The target is the Restriction system protein Mrr-like N-terminal domain-containing protein from Pandoraea apista.

Target sequence: MSYAELDAAILKSVSGGYVTYSYLISKHGRLADSLAKPDYVGERNGWRLIDRRLQALRKRGEITFSRKEGWTIAASQAAEERKS

Starting minibinder sequence: SEIEAIKRAIRENPALKEVYSGFRDAVKELFQNAESYEELLESIAESLAKNVDEFVKVNPGFSKEDIADVFIPQYDDEEKEELKKKYRRILNR

This is the structural model for those sequences.
């Protein structure tokens, strides 16, 4: 099972800027549940999978996190660099 | 292995299942309220320490490190390693 669909959905949400973990968990939790491996009590924890995908996307340079704006597309960083 | 015995204990013992489920639910709430990733990991480590202590009270005989390993979700090794570092710091207080 590929995470490509989940990653694309996350990026689409983040492309509007200023999204939080809570928003992403609420919006993408069910898709992520369908992809997540059951834990030791049989529960699927899509919210944890969303966190893992966010970290992967951030490490690839596609998104960034700030305390005031939450998750945003790294294009805001590219725009910031152009102003220097 | 000790890891597998802990996993079986969680699945088969209602009190231990409740401790595990309580940790999981607490972590989900921390995600929903987090303002930074560093703050989130620190809060998760504190919750882990609390719930591992509860696990030991219900079922002594397993090492805290092994219980913590089972409690930490099966995520990327990088995330797991950082959380384990924070947990070890709490144990050494």
């Amino acid at each position: 099972m590929s995470y490509a669909e989940l990653d694309a959905a996350i990026l689409k949400s983040v492309s509007g800027g200023y999204v939080t973990y809570s928003y992403l968990i609420s919006k993408h939790g069910r898709l992520a549940d369908s992809l997540a491996k059951p834990d030791y009590v049989g529960e699927r924890n899509g919210w944890r999978l969303i966190d893992r995908r966010l970290q992967a996307l951030r490490k690839r340079g596609e998104i960034t996190f700030s305390r005031k704006e939450g998750w945003t597309i790294a294009a805001s960083q590219a725009a910031e660099e152009r102003k220097s | 292995s000790e890891i597998e015995a802990i996993k079986r204990a969680i699945r088969e013992n209602p009190a231990l299942k409740e401790v595990y489920s309580g940790f999981r639910d607490a972590v989900k709430e921390l995600f929903q309220n987090a303002e930074s990733y560093e703050e989130l990991l620190e809060s998760i480590a504190e919750s882990l320490a609390k719930n591992v202590d509860e696990f030991v009270k219900v079922n002594p005989g397993f090492s805290k490190e092994d219980i913590a390993d089972v409690f930490i979700p099966q995520y990327d090794d990088e995330e797991k390693e950082e959380l384990k570092k924070k947990y070890r710091r709490i144990l050494n207080r």

Every structure and binding effect described here is computed, and none is measured.

The binder mutant R24Q+K28G+Q32D+E35L is predicted to impair binding. In the starting design, binder Arg24 forms a salt bridge with target Asp39, and binder Lys28 rests against target Trp47. Glutamine lacks the charge and glycine the side chain for these roles, which may explain the loss, though the mutant cannot be placed reliably. The starting design remains the current lead.

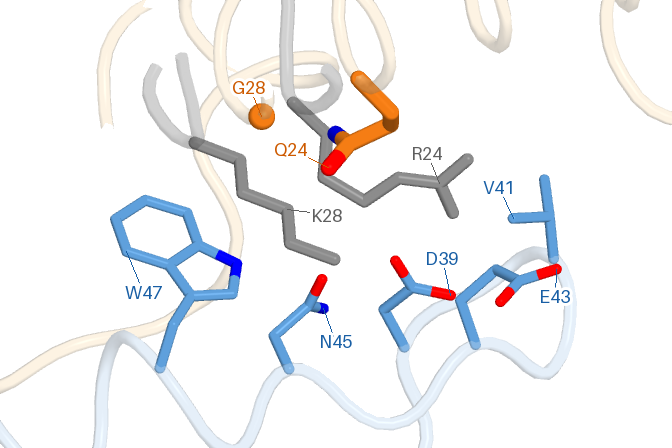
R24Q and K28G, with old side chains in gray, new ones in orange, and target residues including Asp39 and Trp47 in blue. Dashes in these pictures mark polar contacts in a single prediction; the text goes by what most predictions agree on, which may be fewer bonds.

With D76S+E78D, predicted binding is essentially unchanged. The binder's shorter Asp78 keeps the salt bridge that Glu78 makes with target Lys59, and binder position 76 only grazes the target before and after. Neither substitution is kept.

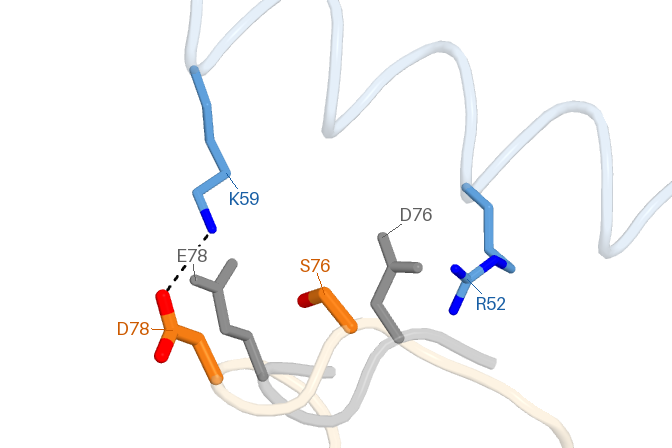
D76S and E78D beside target Arg52 and Lys59.

F31E+Y37F is computed to be unfavorable and is dropped. Binder Phe31 nestles among target Tyr21, Ile25, Trp47 and Asp51, while binder Tyr37 lies against target Gln55. The mutant's position is uncertain, but a carboxylate probably suits neither the hydrophobic patch nor the acid beside it. The accompanying loss of the tyrosine hydroxyl may also matter.

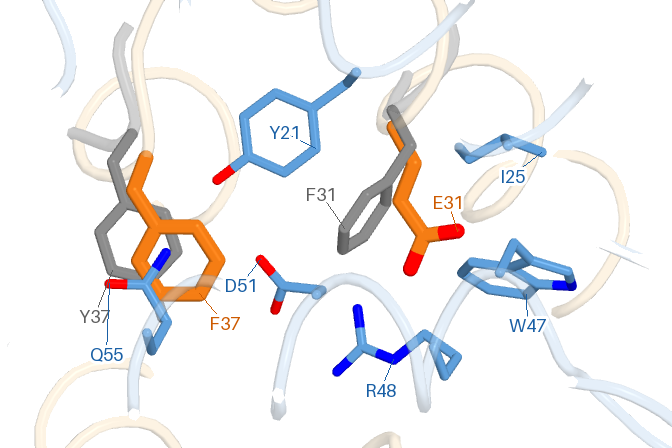
F31E and Y37F overlaid on the earlier pose, near target Tyr21, Trp47, Asp51 and Gln55.

R24V+Q32K+S36V+E79H is expected to make little difference, so the current lead stands. Binder Val24 gives up the salt bridge to target Asp39, and binder Gln74 loses its backbone hydrogen bond with target Arg52. In exchange, binder Lys32 gains a backbone hydrogen bond with target Ser22, and binder His79 hydrogen-bonds to target Gln55. The gains and losses plausibly cancel.

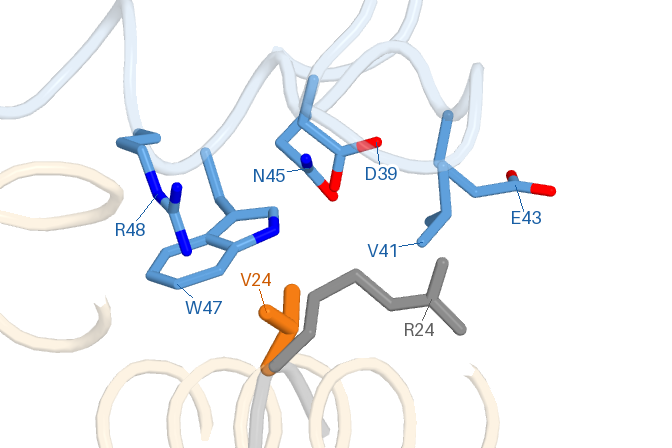
R24V among target Asp39, Glu43, Asn45 and Trp47.

Y75A+E79L is predicted to destabilize the complex and is set aside. Binder Tyr75 only brushes target Arg48 and Arg52, and binder Glu79 has no persistent partner. With no dependable model of the mutant complex, these sparse contacts do not explain the result.

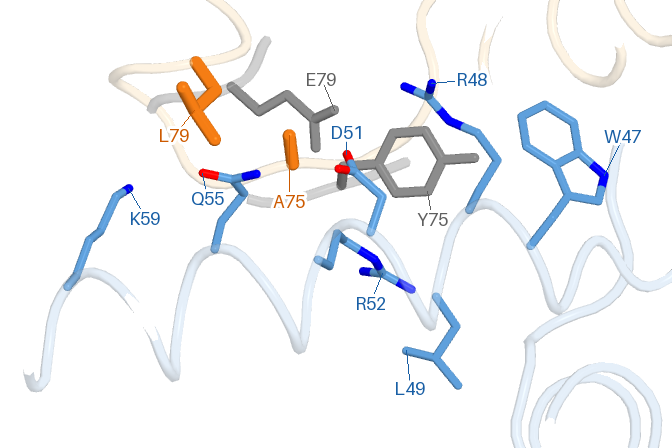
Y75A and E79L superimposed on the earlier pose, with target Arg48, Asp51, Arg52 and Gln55.

Predicted binding is weaker for K28E+Y37H+I44T+E79D, which is also discarded. The substitutions alter binder Lys28, against target Trp47, and binder Tyr37, against target Gln55. Binder Ile44 has no lasting contact with the target, so threonine there might act through the binder's own fold. The bound arrangement is unresolved, and no single cause stands out.

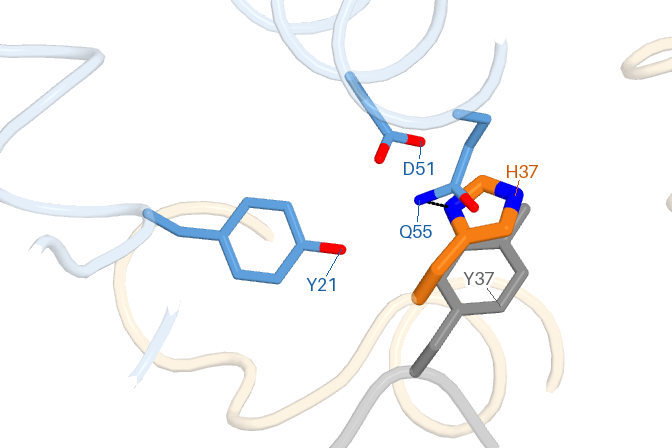
Y37H near target Tyr21, Asp51 and Gln55.

F31Y+E79Q is predicted to improve binding and becomes the current lead. Binder Tyr31 retains the phenylalanine's packing and adds a hydrogen bond to target Asp51. Binder Gln79 bonds to the same aspartate and leans on target Gln55, while binder Glu78 gains a salt bridge with target Arg58. Offering hydrogen-bond donors to the target's aspartate and removing a nearby negative charge both make chemical sense, but their contributions cannot be separated.

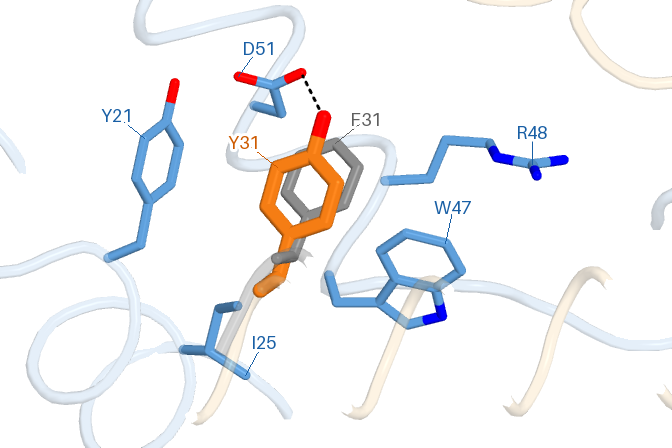
F31Y amid target Tyr21, Ile25, Trp47, Arg48 and Asp51.

Adding K28R+Q32M is expected to help, and both substitutions carry forward. Binder Arg28 lies against target Trp47, as the lysine does. Binder Met32 preserves the backbone hydrogen bond with target Ser22 and adds packing against that serine and target Ile25. The gain may come from methionine's nonpolar surface, from arginine's flat guanidinium suiting the indole ring, or from both.

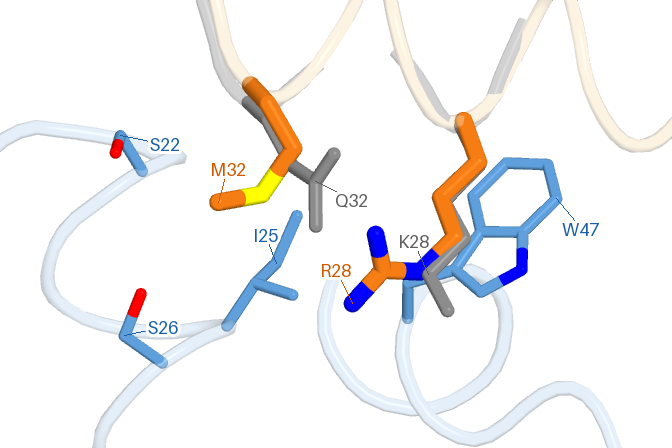
K28R and Q32M alongside target Ser22, Ile25, Ser26 and Trp47.

K7V+R28D+Y37E+Q74E is computed to be strongly unfavorable and is rejected. In the current lead, binder Lys7 meets target Tyr40, binder Arg28 covers target Trp47, and binder Tyr37 now sits against target Tyr21 and Phe65. No trustworthy placement emerges for the mutant. Shorter or acidic side chains may cover these aromatic rings poorly, and the binder also becomes much more negative.

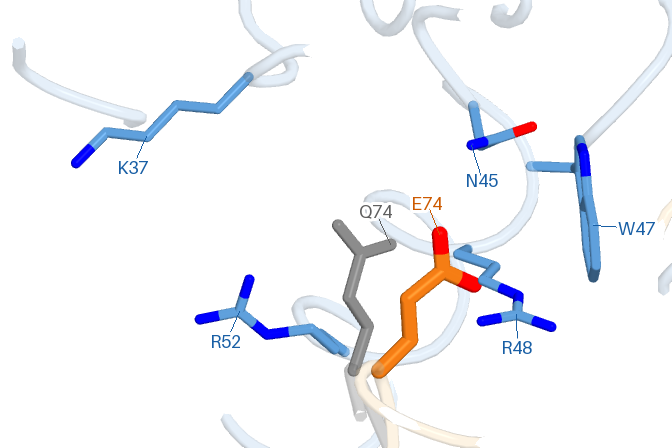
Q74E laid onto the earlier pose, near target Lys37, Arg48 and Arg52.

E35V+Y37M is predicted to stabilize the complex and takes over as the current lead. Local contacts do not readily explain this: binder Val35 remains peripheral, and binder Met37 keeps the contact with target Tyr21 but loses target Phe65. Elsewhere, hydrogen bonds appear between binder Tyr20 and target Asp39 and between binder Tyr31 and target Arg48, although that ring leaves target Ile25. A small resettling of the interface may be responsible.

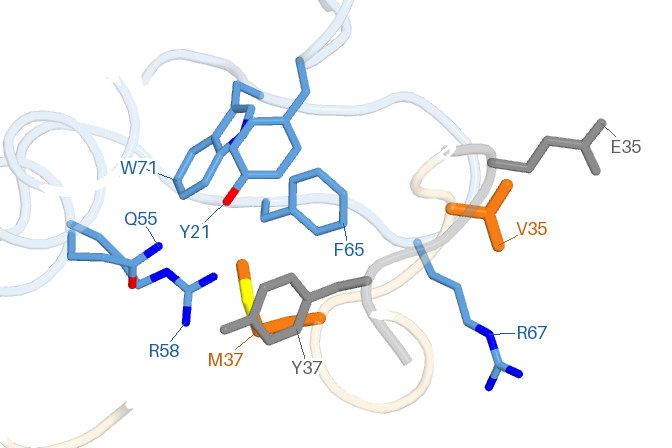
E35V and Y37M with target Tyr21, Phe65 and Arg67.

For Y75W+D76N, predicted binding is much weaker, and the pair is not kept. Binder Trp75 rests on target Arg48 just as the tyrosine does. Binder Asp76, however, now has a salt bridge with target Lys59 and close packing with target Gln55, and asparagine maintains neither. Binder Glu78 also stops packing against that lysine. The lost charge pairing may contribute, but so may tryptophan's bulk.

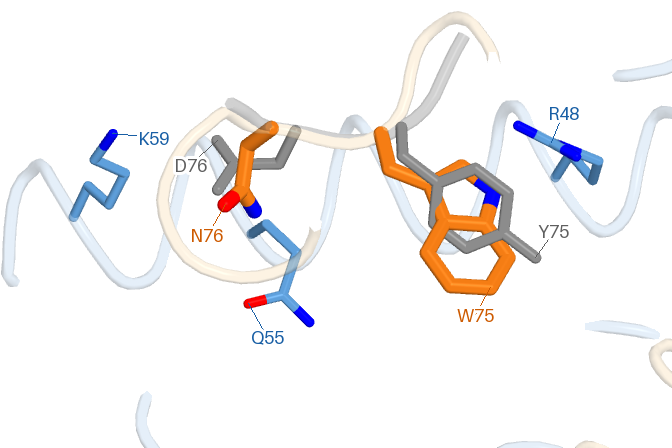
Y75W and D76N next to target Arg48, Gln55 and Lys59.

K17P+Y31K is expected to hurt severely, leaving the current lead in place. Lysine at binder position 31 removes the ring that fits against target Tyr21 and Trp47, along with the hydroxyl suited to target Arg48 and Asp51. Proline replaces binder Lys17, a neighbor of target Val41, and could distort the binder's second helix. Both explanations are inferences, since the mutant has no well-defined bound position.

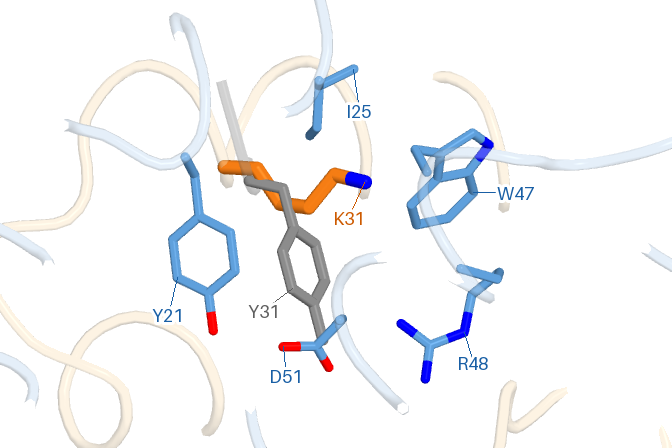
Y31K overlaid on the earlier pose, among target Tyr21, Trp47, Arg48 and Asp51.

Y20R+V27Y+S36Y+Q74D is predicted to impair binding greatly and is dropped. Binder Tyr20 lies along the target loop of Asp39, Tyr40 and Val41, a fit that arginine may not reproduce. Binder Val27 and Ser36 already touch target Trp47 and Arg67, respectively, so tyrosines could crowd those sites. The modelled complex is too uncertain to distinguish these possibilities.

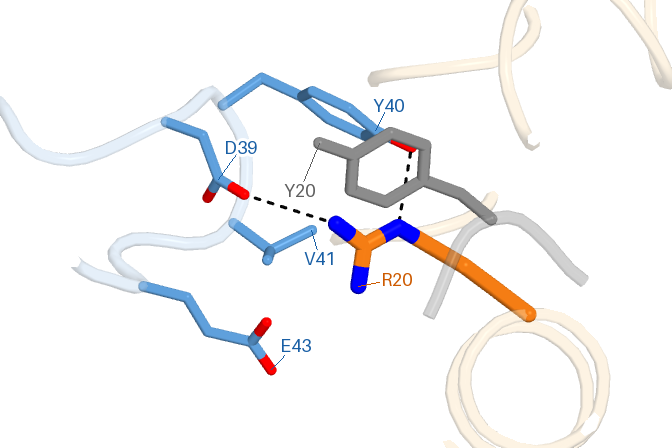
Y20R beside target Asp39, Tyr40, Val41 and Glu43.

E18A+R28F+V35Q+Q74D is computed to be roughly neutral and is not adopted. Binder Phe28 covers target Trp47 and reaches target Ile25, while binder Asp74 makes a backbone hydrogen bond with target Arg48. Binder Tyr20 loses its hold on target Asp39, perhaps offsetting those gains. In this combination, position 28 of the binder evidently tolerates an uncharged ring.

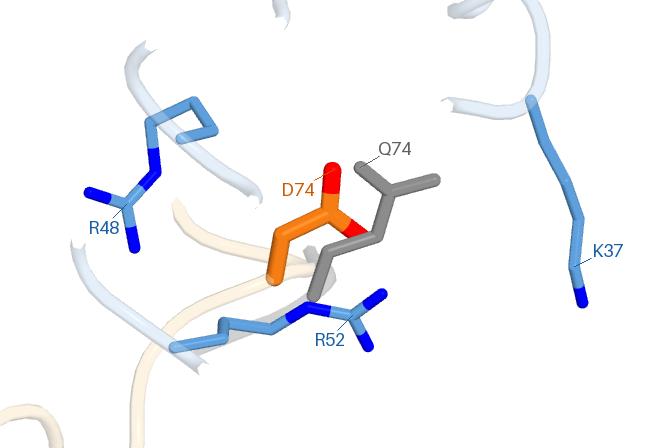
Q74D with target Lys37, Arg48 and Arg52.

A34M+E39D is predicted to destabilize the complex markedly, and the current lead is retained. Binder Ala34 fits against target Tyr21, and binder Glu39 forms a salt bridge with target Arg67, whereas neither replacement stays in contact. Binder Leu40 also leaves target Tyr21, and binder Tyr20 and Tyr31 lose hydrogen bonds. Methionine may be too large for its site and aspartate too short to reach its partner.

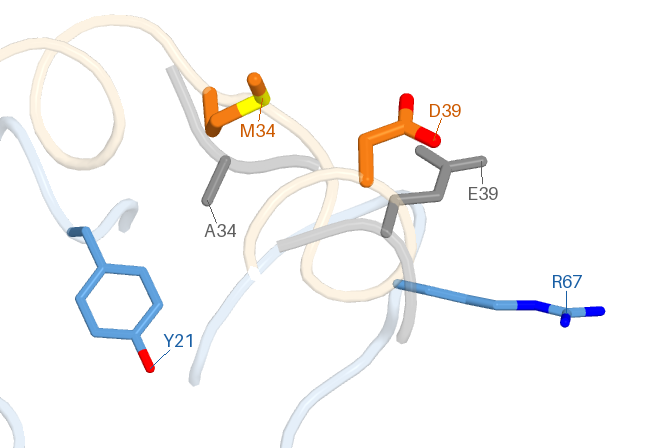
A34M and E39D near target Tyr21 and Arg67.

Predicted binding is stronger with M37E+A68L+Q74S+D76S, which becomes the current lead. Binder Glu37 trades contact with target Tyr21 for a salt bridge to target Arg58 and packing against target Phe65. Binder Ser74 makes backbone and side-chain hydrogen bonds with target Arg48 and rests against target Arg52. Binder Leu68 makes no lasting target contact, and binder Ser76 forfeits the salt bridge to target Lys59, which is therefore dispensable here. The new polar contacts probably outweigh that loss. Glu37 also occurs in the unfavorable K7V+R28D+Y37E+Q74E binder, a reminder that a group's outcome need not apply to each member.

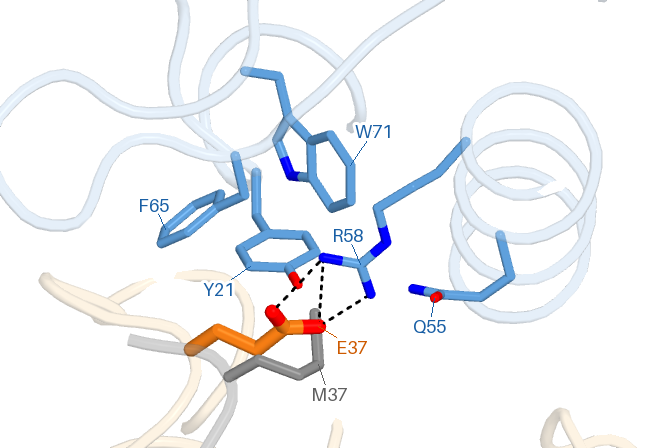
M37E among target Tyr21, Arg58 and Phe65.

K17M+R24K is expected to hurt and is not carried forward. Binder Met17 still touches target Val41. Binder Lys24 keeps the salt bridge with target Asp39 and replaces arginine's packing against target Glu43 and Asn45 with a salt bridge and a hydrogen bond, respectively. These contacts do not explain the decline, though exposed polar pairings often gain little over contact with water.

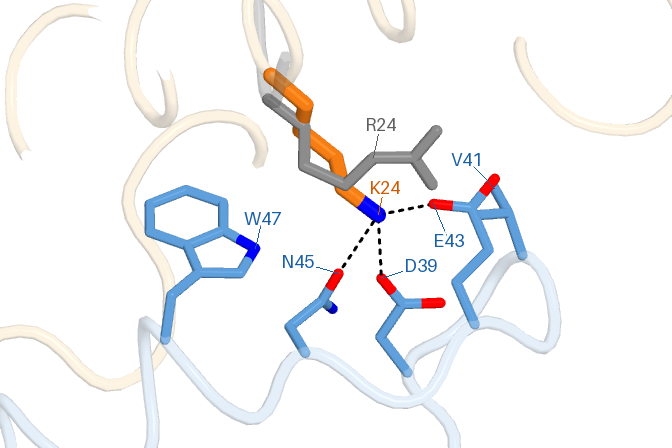
R24K beside target Asp39, Glu43 and Asn45.

The best design overall is K28R+F31Y+Q32M+E35V+Y37E+A68L+Q74S+D76S+E79Q relative to the start. Its predicted binding is far stronger, and its interface is modelled with confidence.

Final sequence: SEIEAIKRAIRENPALKEVYSGFRDAVRELYMNAVSEEELLESIAESLAKNVDEFVKVNPGFSKEDILDVFIPSYSDEQKEELKKKYRRILNR

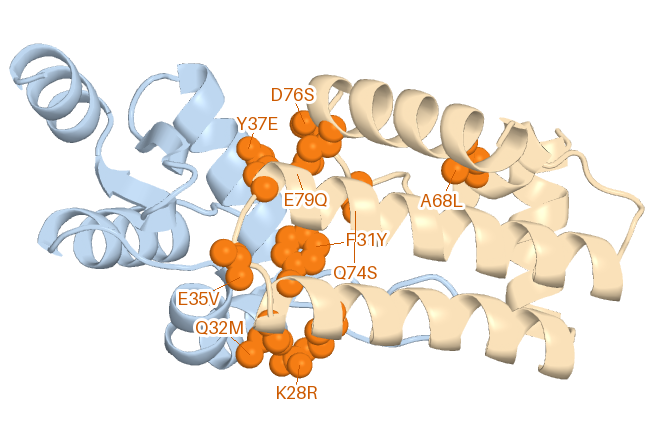
The whole final complex, with the target in pale blue, the binder in pale orange and side chains that differ from the start as orange spheres.

The predictions favor a binder whose second helix covers the target's Tyr21, Ile25 and Trp47. At the center is binder Tyr31, whose ring packs into this patch while its hydroxyl reaches target Arg48 and Asp51. Around it, the favored binder has compact Val27, a long or aromatic side chain at 28, nonpolar Met32 and Leu40, and small Ala34. Binder Lys7, Ile10, Lys17, Tyr20 and Val70 enclose target Tyr40 and Val41, with binder Arg24 pairing with target Asp39 nearby.

At the edges, the predictions favor matched polar groups: binder Glu37 for target Arg58, binder Ser74 for target Arg48, and a neutral donor such as binder Gln79 for target Asp51. They disfavor binders with a charge at 31, glycine or an acid at 28, proline in the second helix, or added bulk at 27 or 34, as well as the pair Y75W+D76N. Because every mutant combines substitutions, each single-position preference remains an inference.